Scientist: The target is the chromophore lyase CpcS/CpeS from Spirulinaceae.

Target sequence: MSGLFYKPMDIEQFFAQSEGKWFSQRTDYQLATQQADNGKAELTVTCLSATEPSVVQLAERAGIAADQVGGGLQTSWDTSQDWQQPQQLGSALLVVVPTGDRAGTLLRSVGTEFAQGHYAINADASLTLSVISDGCHMEERLWFASENLRLRTSTVKRGESFKRVAFYSEIRRLPPSA

Starting minibinder: MEEEIKRLEREVEELSDEMSEQQRRSARVMLNMLREVAEDGEDDEDAKIVFEIWAENLVRFLKFIKKQN

In silico complex, binder last:
Amino acid sequence: MSGLFYKPMDIEQFFAQSEGKWFSQRTDYQLATQQADNGKAELTVTCLSATEPSVVQLAERAGIAADQVGGGLQTSWDTSQDWQQPQQLGSALLVVVPTGDRAGTLLRSVGTEFAQGHYAINADASLTLSVISDGCHMEERLWFASENLRLRTSTVKRGESFKRVAFYSEIRRLPPSA
Amino acid sequence: MEEEIKRLEREVEELSDEMSEQQRRSARVMLNMLREVAEDGEDDEDAKIVFEIWAENLVRFLKFIKKQN
């Protein structure tokens, strides 16, 4: 069985599929303490054009020429529904700079933190995002199990040692049916 | 690790006809992730923990597939 009958999405299509509101549930594991933790968040994911001011500004910060920018994705999260966690609001901006059909440079901004790395759409149609920040290799892998179900993993490694891993199950929040 | 991967591959194959194409691809992604972690070897304690976490999530996914039918 091969995937030859299915063309994997490119990065723009993957971002478009991601757009919307999601209910995200995670299990997080800290390897040094062997502590597991569960959490919930509402996510709002917005596709941004290559000319969006925030996208342009992040590309300029990285020294990337405007005509190389492929677009951006902003994810905002709200943990208010997780009554066992302090309320946390935040956002992340991703900007992609394609260097091939399914891969390129990734720019990431979270708060005041900036990181540069790579993205790739793998042969199995999953998206890998990787950055190095503060001596850690941070990697996310994302894929759709259906139009309205996204699965995601997150790993943080220092050297070859896993510091943290997480698994997310994310269900699209649909508007009321008409 | 290899024995568990082969067991899970068999279970995925047995449920394959009950999956949509996207669900089959999702199962493939999770199996690929298990194999990538297993490449770190049986002597890596962290890799064993990560493998168990990924495996548990694949098992949960397969249980979901069985329930939808």
């Amino acid at each position: 069985m091969s995937g030859l009958f299915y063309k994997p999405m490119d990065i723009e299509q993957f971002f478009a599929q991601s757009e919307g509101k999601w209910f995200s549930q995670r299990t997080d594991y800290q390897l040094a303490t062997q502590q597991a933790d569960n959490g919930k968040a509402e996510l709002t994911v917005t596709c941004l054009s290559a000319t969006e001011p925030s996208v342009v500004q992040l590309a300029e910060r990285a020294g990337i020429a405007a005509d190389q920018v492929g677009g951006g994705l902003q994810t905002s999260w709200d943990t208010s529904q997780d009554w066992q966690q302090p309320q946390q609001l935040g956002s992340a901006l991703l900007v992609v700079v394609p260097t091939g059909d399914r891969a390129g440079t990734l720019l990431r901004s979270v708060g005041t933190e900036f990181a540069q790395g790579h993205y790739a759409i793998n042969a199995d149609a999953s998206l890998t995002l990787s950055v190095i920040s503060d001596g850690c290799h941070m990697e996310e892998r994302l894929w759709f199990a259906s139009e309205n179900l996204r699965l995601r993993t997150s790993t943080v490694k220092r050297g070859e040692s896993f510091k943290r891993v997480a698994f997310y199950s994310e269900i699209r929040r649909l508007p009321p049916s008409a | 690790m290899e024995e568990e991967i082969k067991r899970l591959e068999r279970e995925v194959e047995e449920l394959s006809d009950e999956m949509s194409e996207q669900q089959r691809r999702s199962a493939r992604v999770m199996l690929n992730m298990l194999r990538e972690v297993a490449e770190d070897g049986e002597d890596d304690e962290d890799a064993k923990i990560v493998f168990e976490i990924w495996a548990e999530n694949l098992v949960r996914f397969l249980k979901f597939i069985k329930k939808q039918n």

Colleague: The structures and the effects on binding are all computed, and none has been tested by experiment.

Scientist: The first round is D46E, in the binder's third helix, where aspartate touches target L31 and F162. What happens?

Colleague: Predicted affinity rises, and this becomes the baseline. E46 still touches target L31 and hydrogen-bonds to target S161 and the backbone of F162, although binder V50 loses target V165. The extra reach probably brings those polar partners within range.

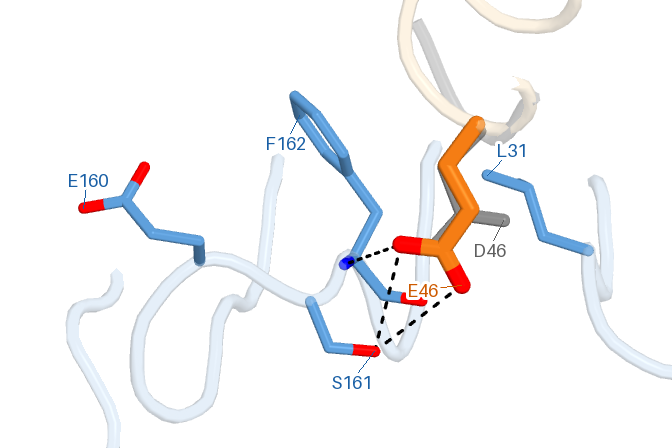
D46E near target L31, S161 and F162, with the old side chain gray, the new one orange and target residues blue. The close-ups each come from a single predicted structure, whose polar contacts are dashed; the text counts only contacts that most of the models share.

Scientist: In the same helix, I53 rests against target Y29. What about I53V?

Colleague: It is a far poorer predicted binder. V53 meets target V165 instead, and binder W54 loses target F167. Valine may be too short to reach the tyrosine ring.

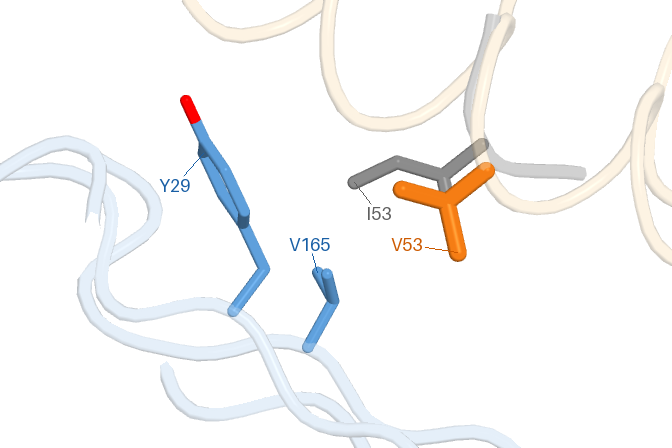
I53V with target Y29 and V165.

Scientist: In the binder's second helix, S26 hydrogen-bonds to target W143 and touches A145, while M30 lies against that same tryptophan. How does S26Q with M30L fare?

Colleague: The calculation strongly disfavors the pair, and neither new residue can be placed reliably. Glutamine may crowd a serine-sized space, or branched leucine may fit less well than flexible methionine.

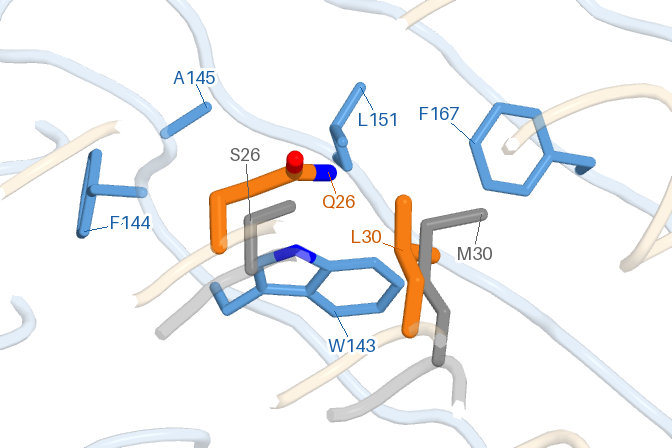
S26Q and M30L near target W143, A145 and F167.

Scientist: Along that helix, V29 contacts target D124, S126 and W143, and E36 forms a salt bridge with target R141. What do V29W and E36W do together?

Colleague: Predicted affinity falls sharply, and the bound arrangement becomes uncertain. Crowding at 29 and loss of the charge pair are both plausible causes.

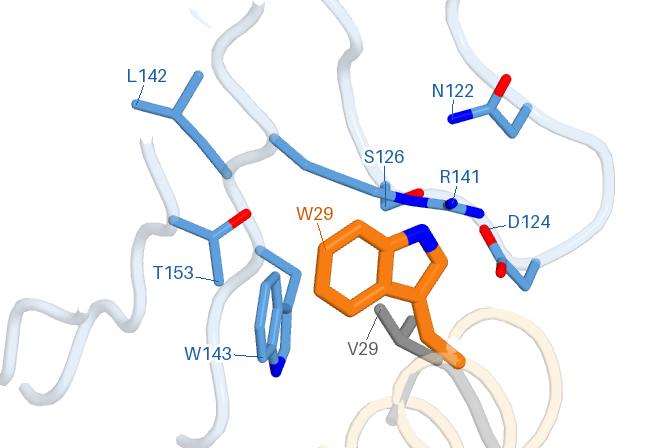
V29W, laid onto the earlier design's pose, among target D124, S126, R141 and W143.

Scientist: Next come E21F and I53P. E21, in the second helix, has no consistent partner, while I53 touches target Y29.

Colleague: The predicted effect is strongly negative, with no dependable model of the new contacts. Proline probably disrupts the third helix, though the phenylalanine may contribute too.

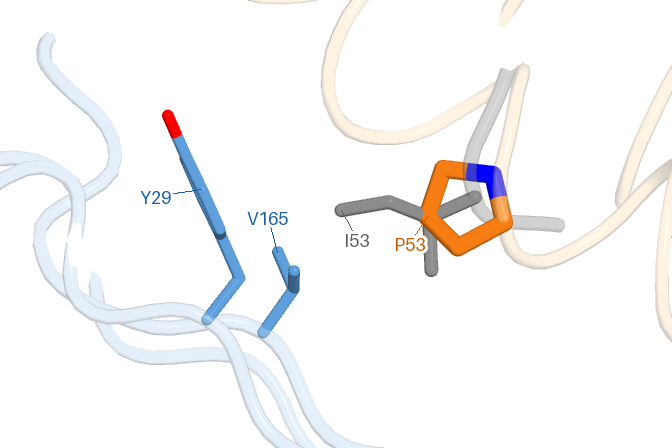
I53P beside target Y29 and V165.

Scientist: F61, in the binder's third helix, only grazes target A145 and L151. What does F61I give?

Colleague: Predicted affinity is essentially unchanged, so the baseline stays. I61 just brushes target L151. Elsewhere, binder N57 gains a hydrogen bond to target Y29 while binder E46 loses its bond to target S161, among shifts that may cancel out.

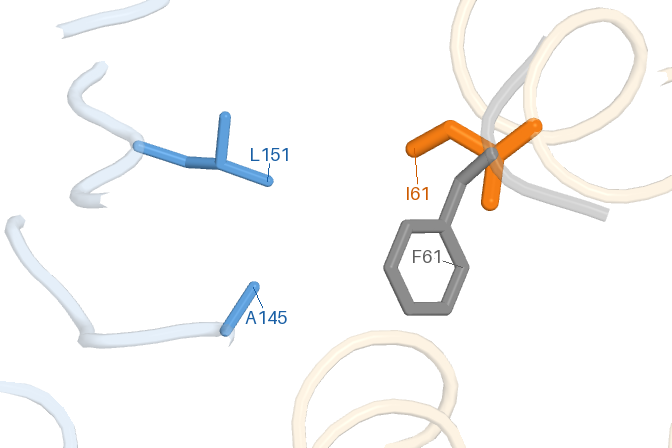
F61I with target A145 and L151.

Scientist: Suppose S26W is combined with V29F. Both original residues contact target W143, with the serine also on A145 and the valine on D124 and S126.

Colleague: That is expected to reduce affinity greatly. No trustworthy placement emerges, which suggests there is too little room for both rings beside the target's tryptophan.

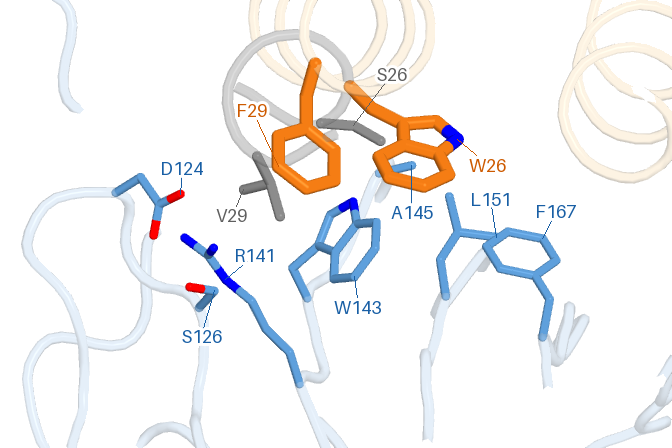
S26W and V29F near target D124, S126, W143 and A145.

Scientist: Back at binder F61, with its light touch on target A145 and L151, what about F61L?

Colleague: This is a poorer predicted binder. L61 keeps no persistent target contact, although binder Q22 picks up target A145. The contacts don't clearly explain why leucine fares worse than isoleucine.

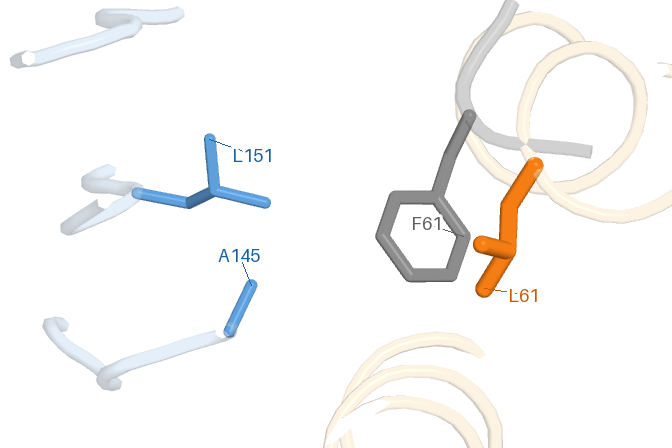
F61L with target A145 and L151.

Scientist: R25, in the second helix, lies against target Y6 and hydrogen-bonds to it, and I53 touches target Y29. What follows from R25Y with I53Y?

Colleague: Predicted affinity falls steeply. Yet Y25 hydrogen-bonds to the target backbone at D124 and S126, and Y53 keeps target Y29 while bonding to T27 and the backbone of F167. Meanwhile, binder Q22 loses its bond to target E147, and binder V29 loses target S126. The rings may displace their neighbors, so new contacts need not mean a better fit.

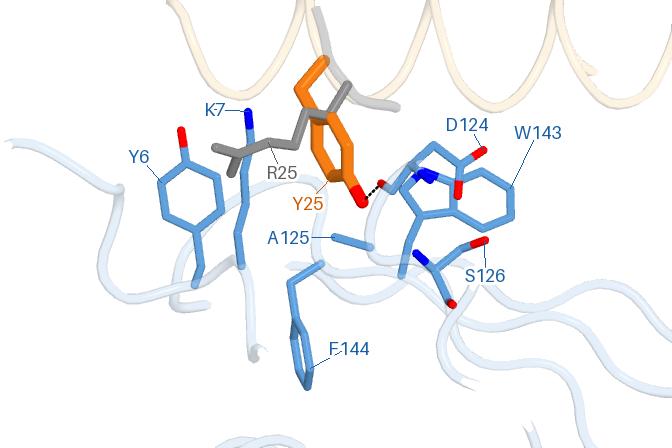
R25Y among target Y6, K7, D124, S126 and W143.

Scientist: The next round pairs Q22M with E46R. Q22, in the second helix, touches target S146 and hydrogen-bonds to the backbone of E147. Binder E46 engages target L31, S161 and F162.

Colleague: The pair is favored by the calculation, and both replacements enter the baseline. M22 gives up the hydrogen bond and rests on target F144 and S146. R46 lies against target L31, A32 and F162, keeping the backbone bond. Binder A47, I49 and V50 also gain contacts with target F162, L31 and V165, respectively. Better nonpolar packing is a likely reason, though neither replacement can be credited alone. Since glutamate and arginine both appear in improved designs, reach may matter more than charge at 46.

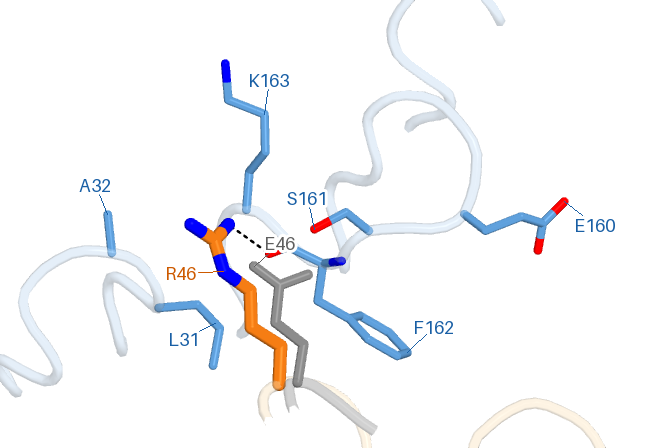
E46R near target L31, A32, S161 and F162.

Scientist: N57, in the third helix, sits against target F167. Does N57K change anything?

Colleague: The predicted effect is about neutral, and it is not carried forward. K57 keeps that contact and hydrogen-bonds to target Y29, but binder W54 loses target T155, perhaps offsetting the gain.

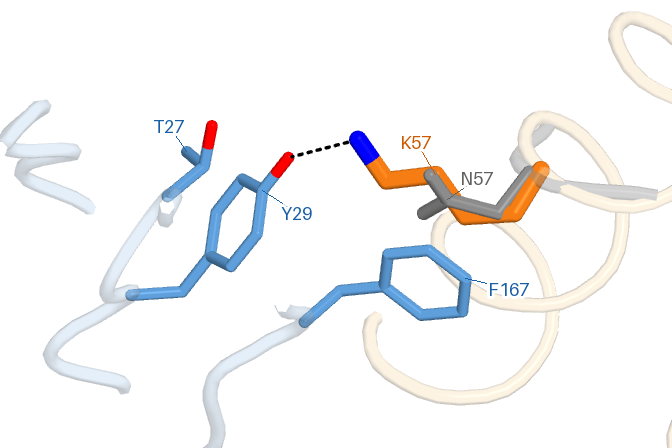
N57K with target T27, Y29 and F167.

Scientist: Nearby, binder W54 spans target strand residues T153, T155, V165, A166 and F167. How about W54F?

Colleague: It is expected to reduce affinity. F54 retains only target T153 and V165, so the smaller ring apparently covers too little of this surface.

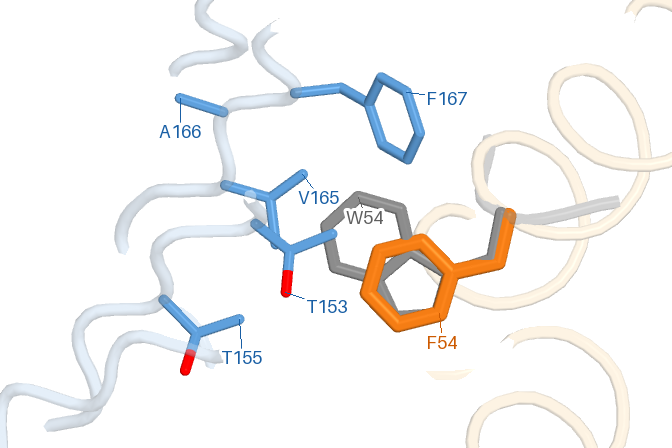
W54F against target T153, T155, V165, A166 and F167.

Scientist: What of V29H with E36Q, changing the valine on target D124, S126 and W143 and the glutamate paired with target R141?

Colleague: The result is a much poorer predicted binder, whose contacts cannot be assigned with confidence. Histidine is larger and more polar than valine, and glutamine lacks the charge for a salt bridge. Either could be responsible.

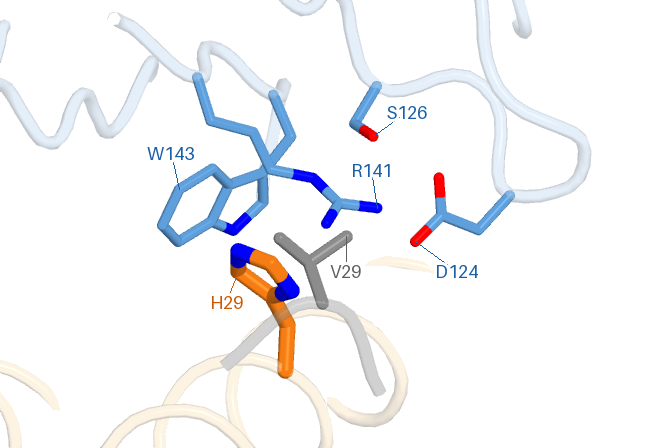
V29H among target D124, S126, R141 and W143.

Scientist: Binder S20, in a loop, only skims target A145. What if S20Y accompanies E36D, which shortens the partner of target R141?

Colleague: Predicted affinity falls a long way. Y20 finds no lasting partner, and D36 hardly reaches the arginine. Binder N32 also loses its hydrogen bond to target D124, and binder M33 loses target R141. Charge without reach may be insufficient, although the tyrosine's part cannot be separated out.

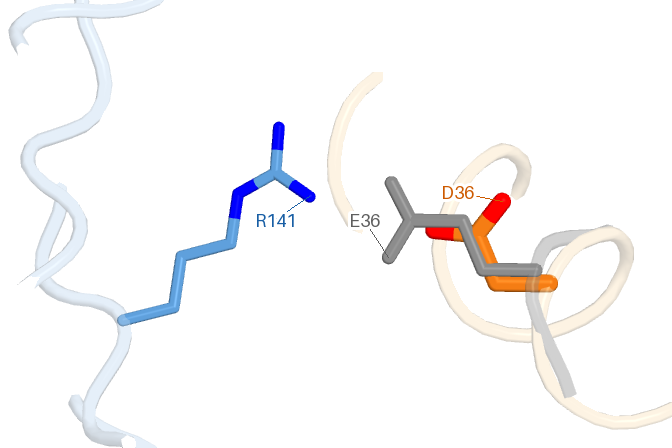
E36D beside target R141.

Scientist: And M22L with N57S? The methionine touches target F144 and S146, and the asparagine target F167.

Colleague: The calculation disfavors them. L22 keeps target S146 but loses F144, while S57 still meets target F167. Leucine's shorter reach is a plausible cause, but serine could share the blame.

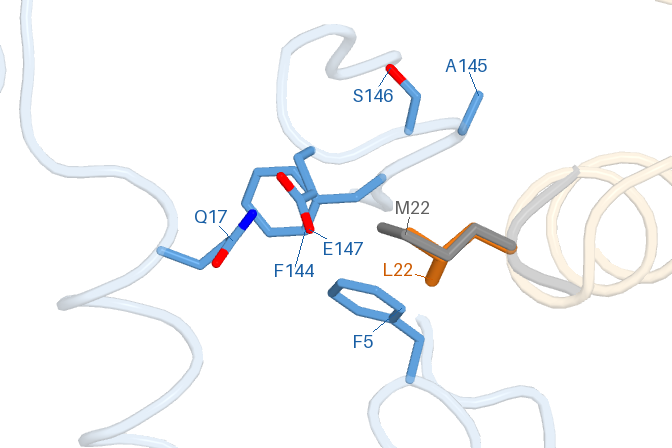
M22L near target F144, S146 and E147.

Scientist: Which design comes out best overall?

Colleague: The one carrying Q22M and D46R relative to the start. It is a far better predicted binder than the starting design, with a confidently modeled interface.

Its sequence: MEEEIKRLEREVEELSDEMSEMQRRSARVMLNMLREVAEDGEDDERAKIVFEIWAENLVRFLKFIKKQN

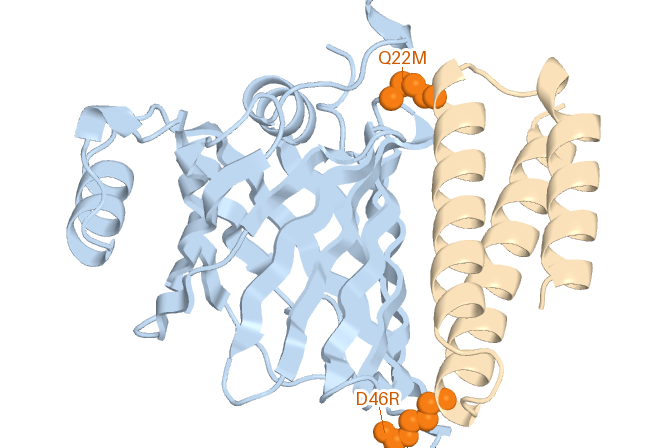
The final complex, with the target pale blue, the binder pale orange and side chains that differ from the start as orange spheres.

Scientist: So what does this target want from a binder?

Colleague: The predictions favor two helices fitted closely against its strands and adjoining loops. On the binder's second helix, they favor flexible M22 reaching target F144, compact S26 and V29 beside target W143, and M30 and M33 against that same ring. Binder N32 supplies a hydrogen bond to target D124, and E36 has the charge and length to pair with target R141.

On the third helix, they favor a long side chain at 46 that can hydrogen-bond to the backbone of target F162, nonpolar A47, I49 and V50 around target L31, F162 and V165, isoleucine at 53 against target Y29, and tryptophan's broad ring at 54. Binder positions 57 and 61 tolerate lysine and isoleucine, respectively, without predicted gain.

The predictions argue against shrinking binder I53 or W54, and against leucine at 61. Bulk at 26 or 29, proline or tyrosine at 53, and a shorter or uncharged residue at 36 also look unfavorable, though that evidence comes only from paired replacements.